Researcher: The target is a phosphate ABC transporter substrate-binding protein from Chitinimonas.

Target sequence: MHMLSLPLSLLLLSTTARAELVVVTSHESPISQLSRAQLAEVFSGRTRIVNGHAITPVEYENADRERFYQQVLGRSPSQMRTIWAKLLFTGDGQPPRVFGSYAEARSQLLADRGLITYIDSKQLGPGLKVIFP

Starting nanobody, numbered sequentially along the chain: QVQLVESGGGLVQPGGSLRLSCVDSRSIISLYVSNWYRQAPGKERELVAALDPEDFAAYADSVKGRFTISRDNAKNTVYLQMRDLKPEDTAVYYCNLRREGRLGEGPWGQGTQVTVSS

Every structure and outcome here is a computed prediction, not a measurement.

Does E100T weaken the binder's hold on the target?

Modeller: No, the predicted hold is about the same. Glu100, in CDR3, forms a salt bridge with the target's Arg48 and rests against Gly93 and Gln94. Threonine gives up the bridge but hydrogen-bonds to Gln94, which may compensate. The starting design remains the reference.

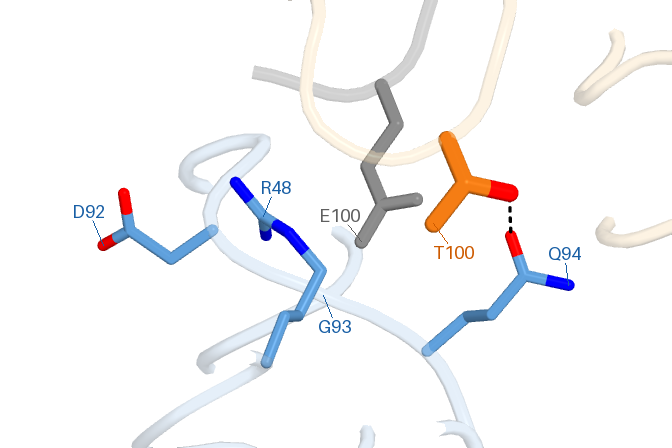
E100T near target Arg48, Asp92, Gly93 and Gln94, with the old side chain gray, the new one orange and target residues blue. Throughout, dashed lines are the polar contacts of just the one model drawn; the description keeps to bonds found in a majority of the models.

Researcher: Any binding benefit from F56Y together with R98L?

Modeller: None, the pair is a large predicted liability. Phe56, in CDR2, lies against the target's Arg81, Trp84, Ala85, Leu88 and Pro95, while Arg98, in CDR3, hydrogen-bonds to the Leu88 backbone. Tyrosine brings a hydroxyl to a mostly nonpolar patch, and leucine's side chain cannot hydrogen-bond. The variant has no reliable placement, and either mutation could be responsible. Neither is kept.

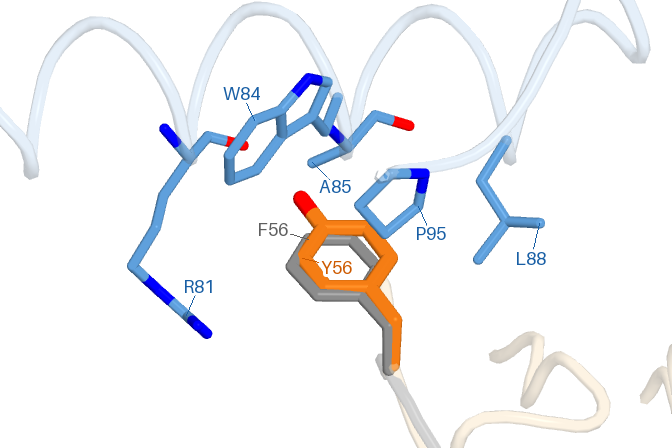
F56Y, overlaid on the reference pose, with target Arg81, Trp84, Ala85, Leu88 and Pro95.

Researcher: How would you classify L103S: affinity-enhancing, affinity-reducing or neutral?

Modeller: Affinity-reducing, by prediction. Leu103, in CDR3, covers the target's Thr90 and Gly91, where a helix gives way to a loop. With serine, the binding arrangement becomes uncertain, perhaps because a small polar side chain cannot supply the same snug, nonpolar cover.

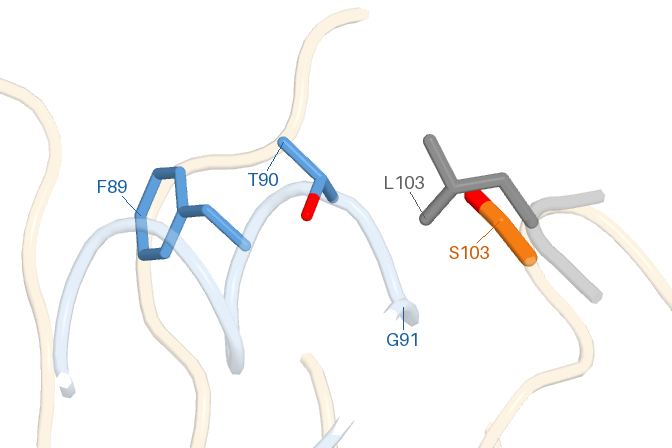
L103S beside target Phe89, Thr90 and Gly91.

Researcher: Suppose someone swapped in L103Y. Would that be an upgrade?

Modeller: No, a predicted downgrade, again without a dependable pose. Tyrosine offers plenty of surface, but as a rigid, flat ring. Since both smaller and larger replacements lose, the target's Thr90 and Gly91 seem to suit leucine's size and branched shape. Leu103 stays.

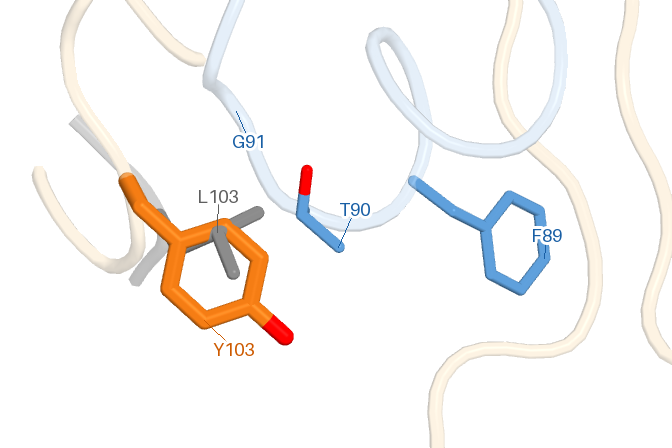
L103Y, overlaid on the reference pose, with target Phe89, Thr90 and Gly91.

Researcher: Would the A50G variant lose grip on the target?

Modeller: Yes, its grip is expected to loosen. The methyl group of Ala50, in CDR2, nestles against the target's Leu88 and Phe89. Glycine removes it, and no clear binding mode emerges. It may leave a cavity and make the binder's strand more flexible.

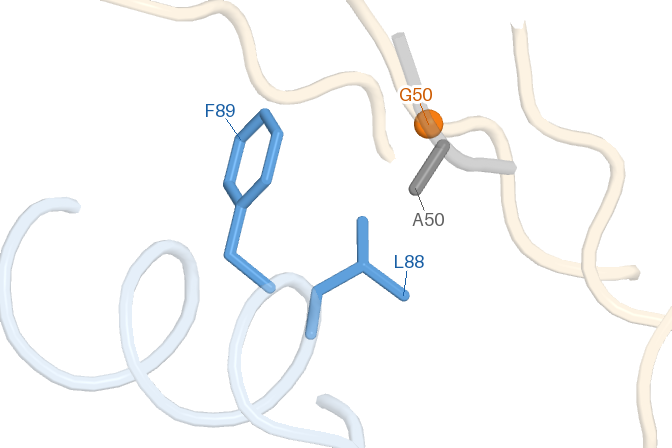
A50G next to target Leu88 and Phe89.

Researcher: Tell me if A50L compromises binding.

Modeller: Yes, predicted binding is severely compromised, and the binder's position is unresolved. Leucine is chemically a good match for the target's Leu88 and Phe89, so size is the likely problem. Taken with glycine, this suggests a space that fits about one methyl group. Ala50 stays.

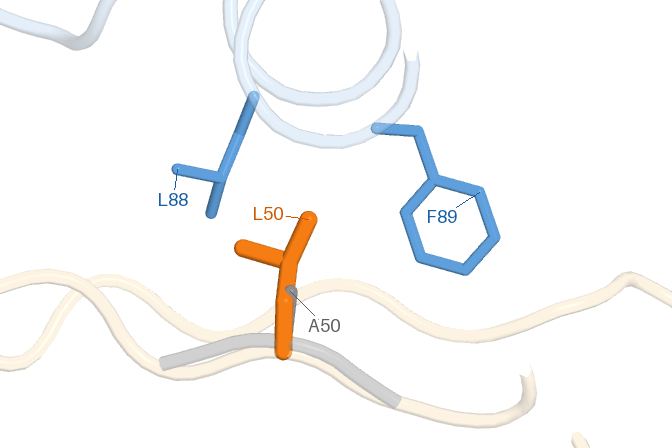
A50L, overlaid on the reference pose, with target Leu88 and Phe89.

Researcher: Does F56W reduce how well the binder holds on?

Modeller: Yes, the modelled hold is greatly reduced. Phe56 fits between the target's Pro95 and the helix bearing Trp84, Ala85 and Leu88. Tryptophan yields no trustworthy pose, and its larger double ring may not fit there. The earlier tyrosine also adds bulk, though its effect is not isolated. Phe56 stays.

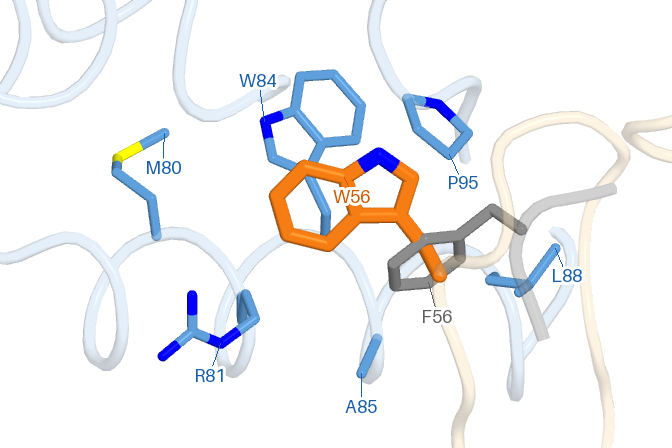
F56W among target Met80, Arg81, Trp84, Ala85, Leu88 and Pro95.

Researcher: Any benefit from Y59L?

Modeller: No predicted benefit, and no harm. Tyr59, in CDR2, only grazes the target's Phe89, and so does leucine. The ring apparently contributes little to the interface. The reference is unchanged.

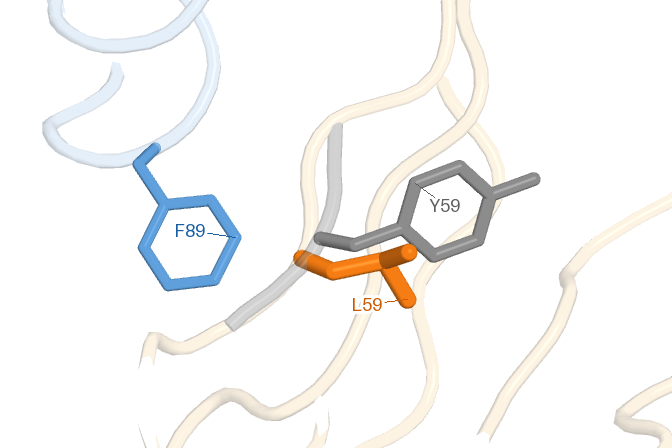
Y59L near target Phe89.

Researcher: Is R98Q affinity-enhancing, affinity-reducing or neutral?

Modeller: Strongly affinity-reducing in the prediction, with no settled pose. Arg98 donates a hydrogen bond to the backbone of the target's Leu88. Glutamine can donate too, but it is shorter and uncharged, so it may not reach or hold that carbonyl.

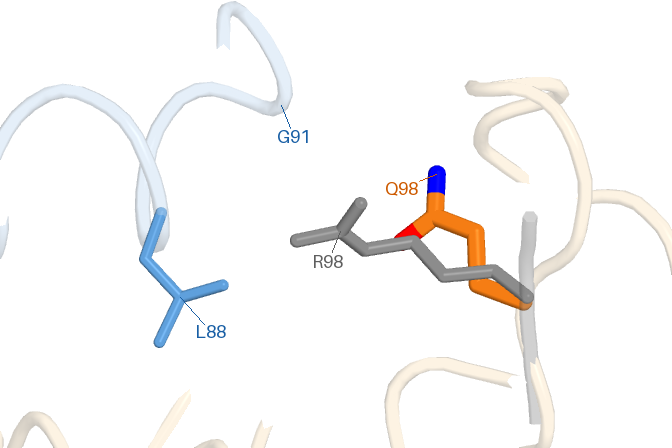
R98Q, overlaid on the reference pose, with target Leu88 and Gly91.

Researcher: Would swapping in R98Y be an upgrade?

Modeller: No, a large predicted downgrade, and the complex is again ill-defined. Tyrosine has length and a donor, but lacks arginine's flexibility and charge. Carbonyls near the end of a helix, like that of the target's Leu88, often welcome a positive group, which could explain why every replacement so far fares badly. Arg98 stays.

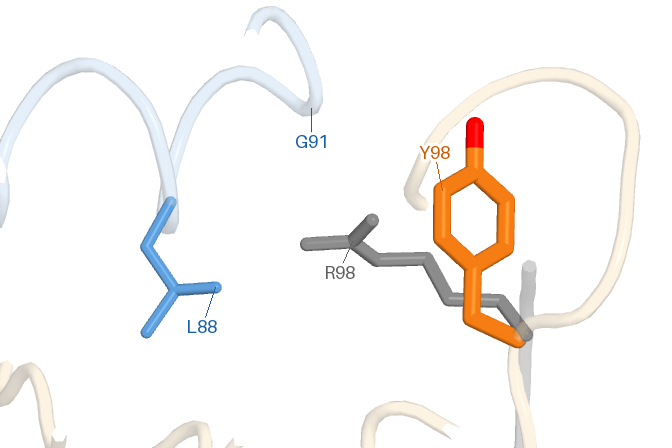
R98Y, overlaid on the reference pose, with target Leu88 and Gly91.

Researcher: If the D52N variant were made, would it lose grip?

Modeller: No, its predicted grip tightens. Asp52, in CDR2, only brushes the target's Leu88, Gln94 and Pro95. Asparagine hydrogen-bonds to Gln94, and the binder's Glu100 gains a bond to that residue too. An amide can both donate and accept, and probably costs less to bury than a carboxylate. This variant becomes the reference.

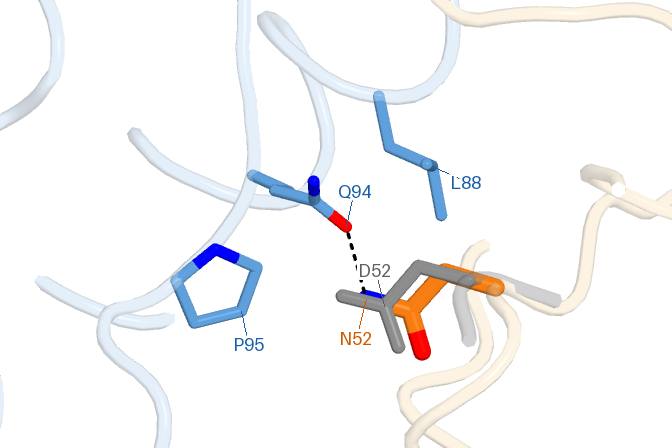
D52N with target Leu88, Gln94 and Pro95.

Researcher: Tell me if G101R compromises binding.

Modeller: It doesn't; it strengthens predicted binding. Gly101, in CDR3, makes a backbone-to-backbone hydrogen bond with the target's Gly91. Arginine instead bonds to the backbone of Asp92 and lies against the target's Arg48. That brings two positive charges close, but arginines can stack, and the new contacts seem to outweigh any repulsion. G101R joins D52N in the reference.

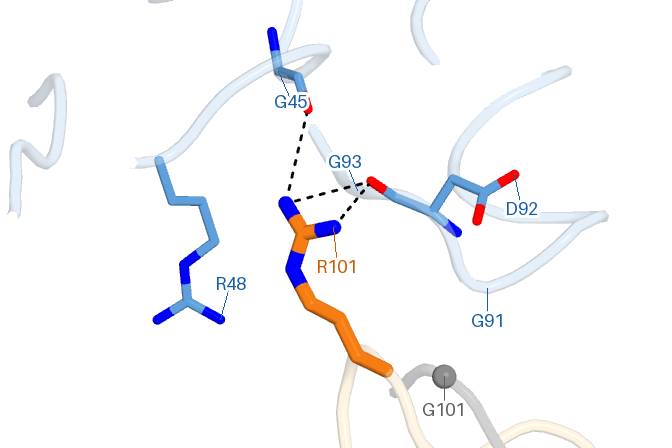
G101R with target Gly45, Arg48, Gly91, Asp92 and Gly93.

Researcher: Does L31D weaken the hold?

Modeller: No, the computed hold is essentially unaffected. Neither leucine nor aspartate makes lasting contact with the target from this CDR1 position, which probably explains why so sharp a chemical change matters so little. It is not carried forward.

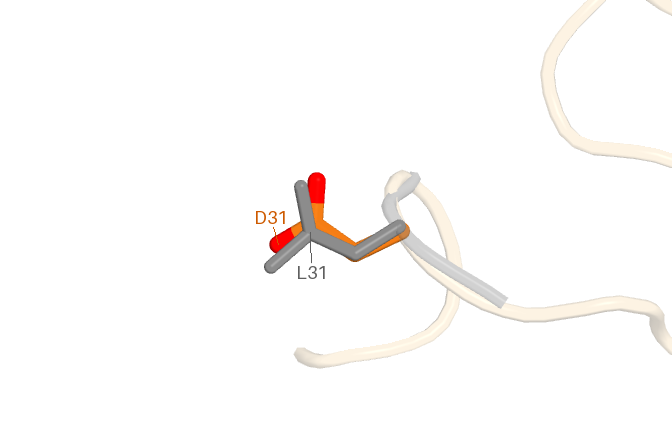
L31D, with no target residue close enough to be drawn.

Researcher: Any binding benefit from S30R?

Modeller: Neither benefit nor harm is predicted. Ser30, also in CDR1, does not engage the target, and even arginine's long side chain finds no steady partner. Ser30 stays.

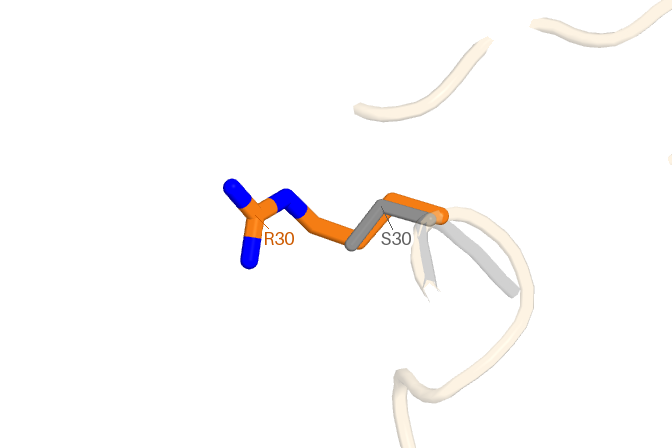
S30R, with no target residue near enough to be shown.

Researcher: How would you classify R98Q on the current reference?

Modeller: Strongly affinity-reducing, as modelled. The hydrogen bond to the target's Leu88 backbone disappears, and glutamine merely skims Gly91. The binder's Glu100 also loses its hydrogen bond and packing with target Gln94. Arg98 therefore seems to help position neighbouring CDR3 residues, and D52N and G101R do not make up for its loss. It stays.

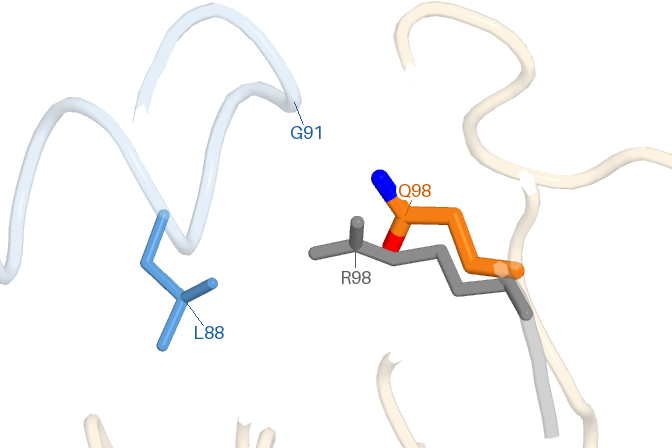
R98Q beside target Leu88 and Gly91.

Researcher: Suppose someone swapped in P53S and E54Y together. An upgrade?

Modeller: Yes, a predicted upgrade, and both are kept. In CDR2, Pro53 has only slight contact with the target's Gln94, and serine has no steady contact. Glu54 leans on the target's Arg97 and forms a salt bridge with it. Tyrosine loses that bridge but spreads across Gln94, Pro96 and Arg97, hydrogen-bonding to Gln94 and the Pro95 backbone. That broader fit may help, and serine may relax the binder's loop, but their contributions cannot be separated.

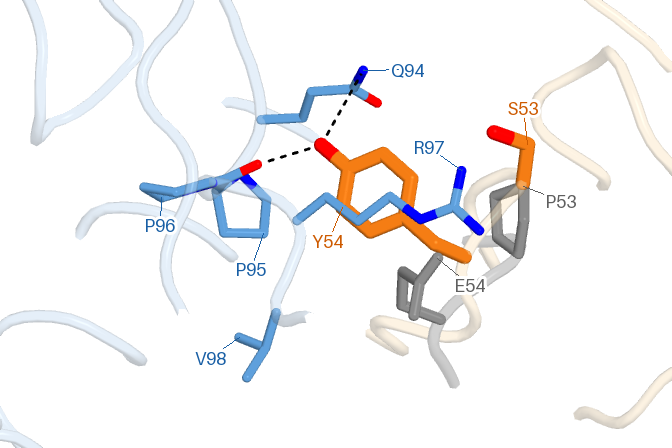
E54Y and P53S with target Gln94, Pro95, Pro96, Arg97 and Val98.

Researcher: Which design is best overall?

Modeller: The one carrying D52N, P53S, E54Y and G101R. It is predicted to bind far better than the start, with a confidently modelled interface.

Final sequence: QVQLVESGGGLVQPGGSLRLSCVDSRSIISLYVSNWYRQAPGKERELVAALNSYDFAAYADSVKGRFTISRDNAKNTVYLQMRDLKPEDTAVYYCNLRRERRLGEGPWGQGTQVTVSS

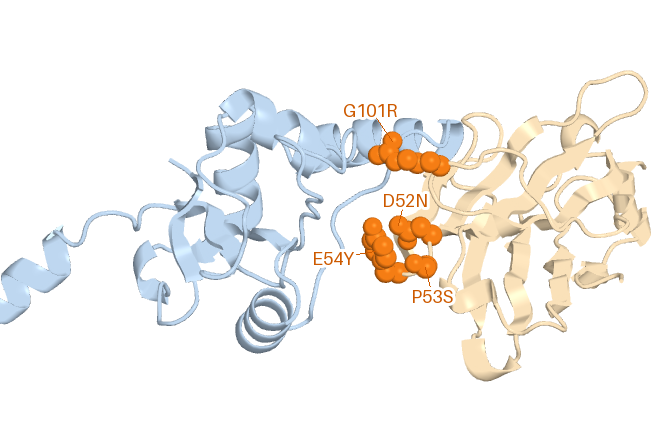
The whole final complex, with the target pale blue, the binder pale orange and the side chains that differ from the start as orange spheres.

Researcher: What does this target want from a binder?

Modeller: The predictions favor a closely fitted nonpolar surface against the target's helix from Trp84 to Phe89. On the binder, that means a methyl-sized Ala50 and a plain aromatic ring at Phe56, flanked by Val33, Leu47, Ala58 and Ala60, which no variant probes. They also favor Arg98 bonding to the target's Leu88 backbone, and the branched Leu103 covering Thr90.

Along the target's loop from Asp92 to Arg97, they favor side chains that hydrogen-bond. The binder's Asn52 supplies a neutral amide for target Gln94, and Tyr54, seen only alongside Ser53, adds a ring and hydroxyl. Its Arg101 reaches the target's backbone at Asp92 and, in the final design, Gly45.

The salt bridges at binder positions 54 and 100 appear replaceable, and the mutations at 30, 31 and 59 change little. The predictions argue against shrinking or enlarging binder residues 50 and 103, enlarging 56, or giving up the arginine at 98.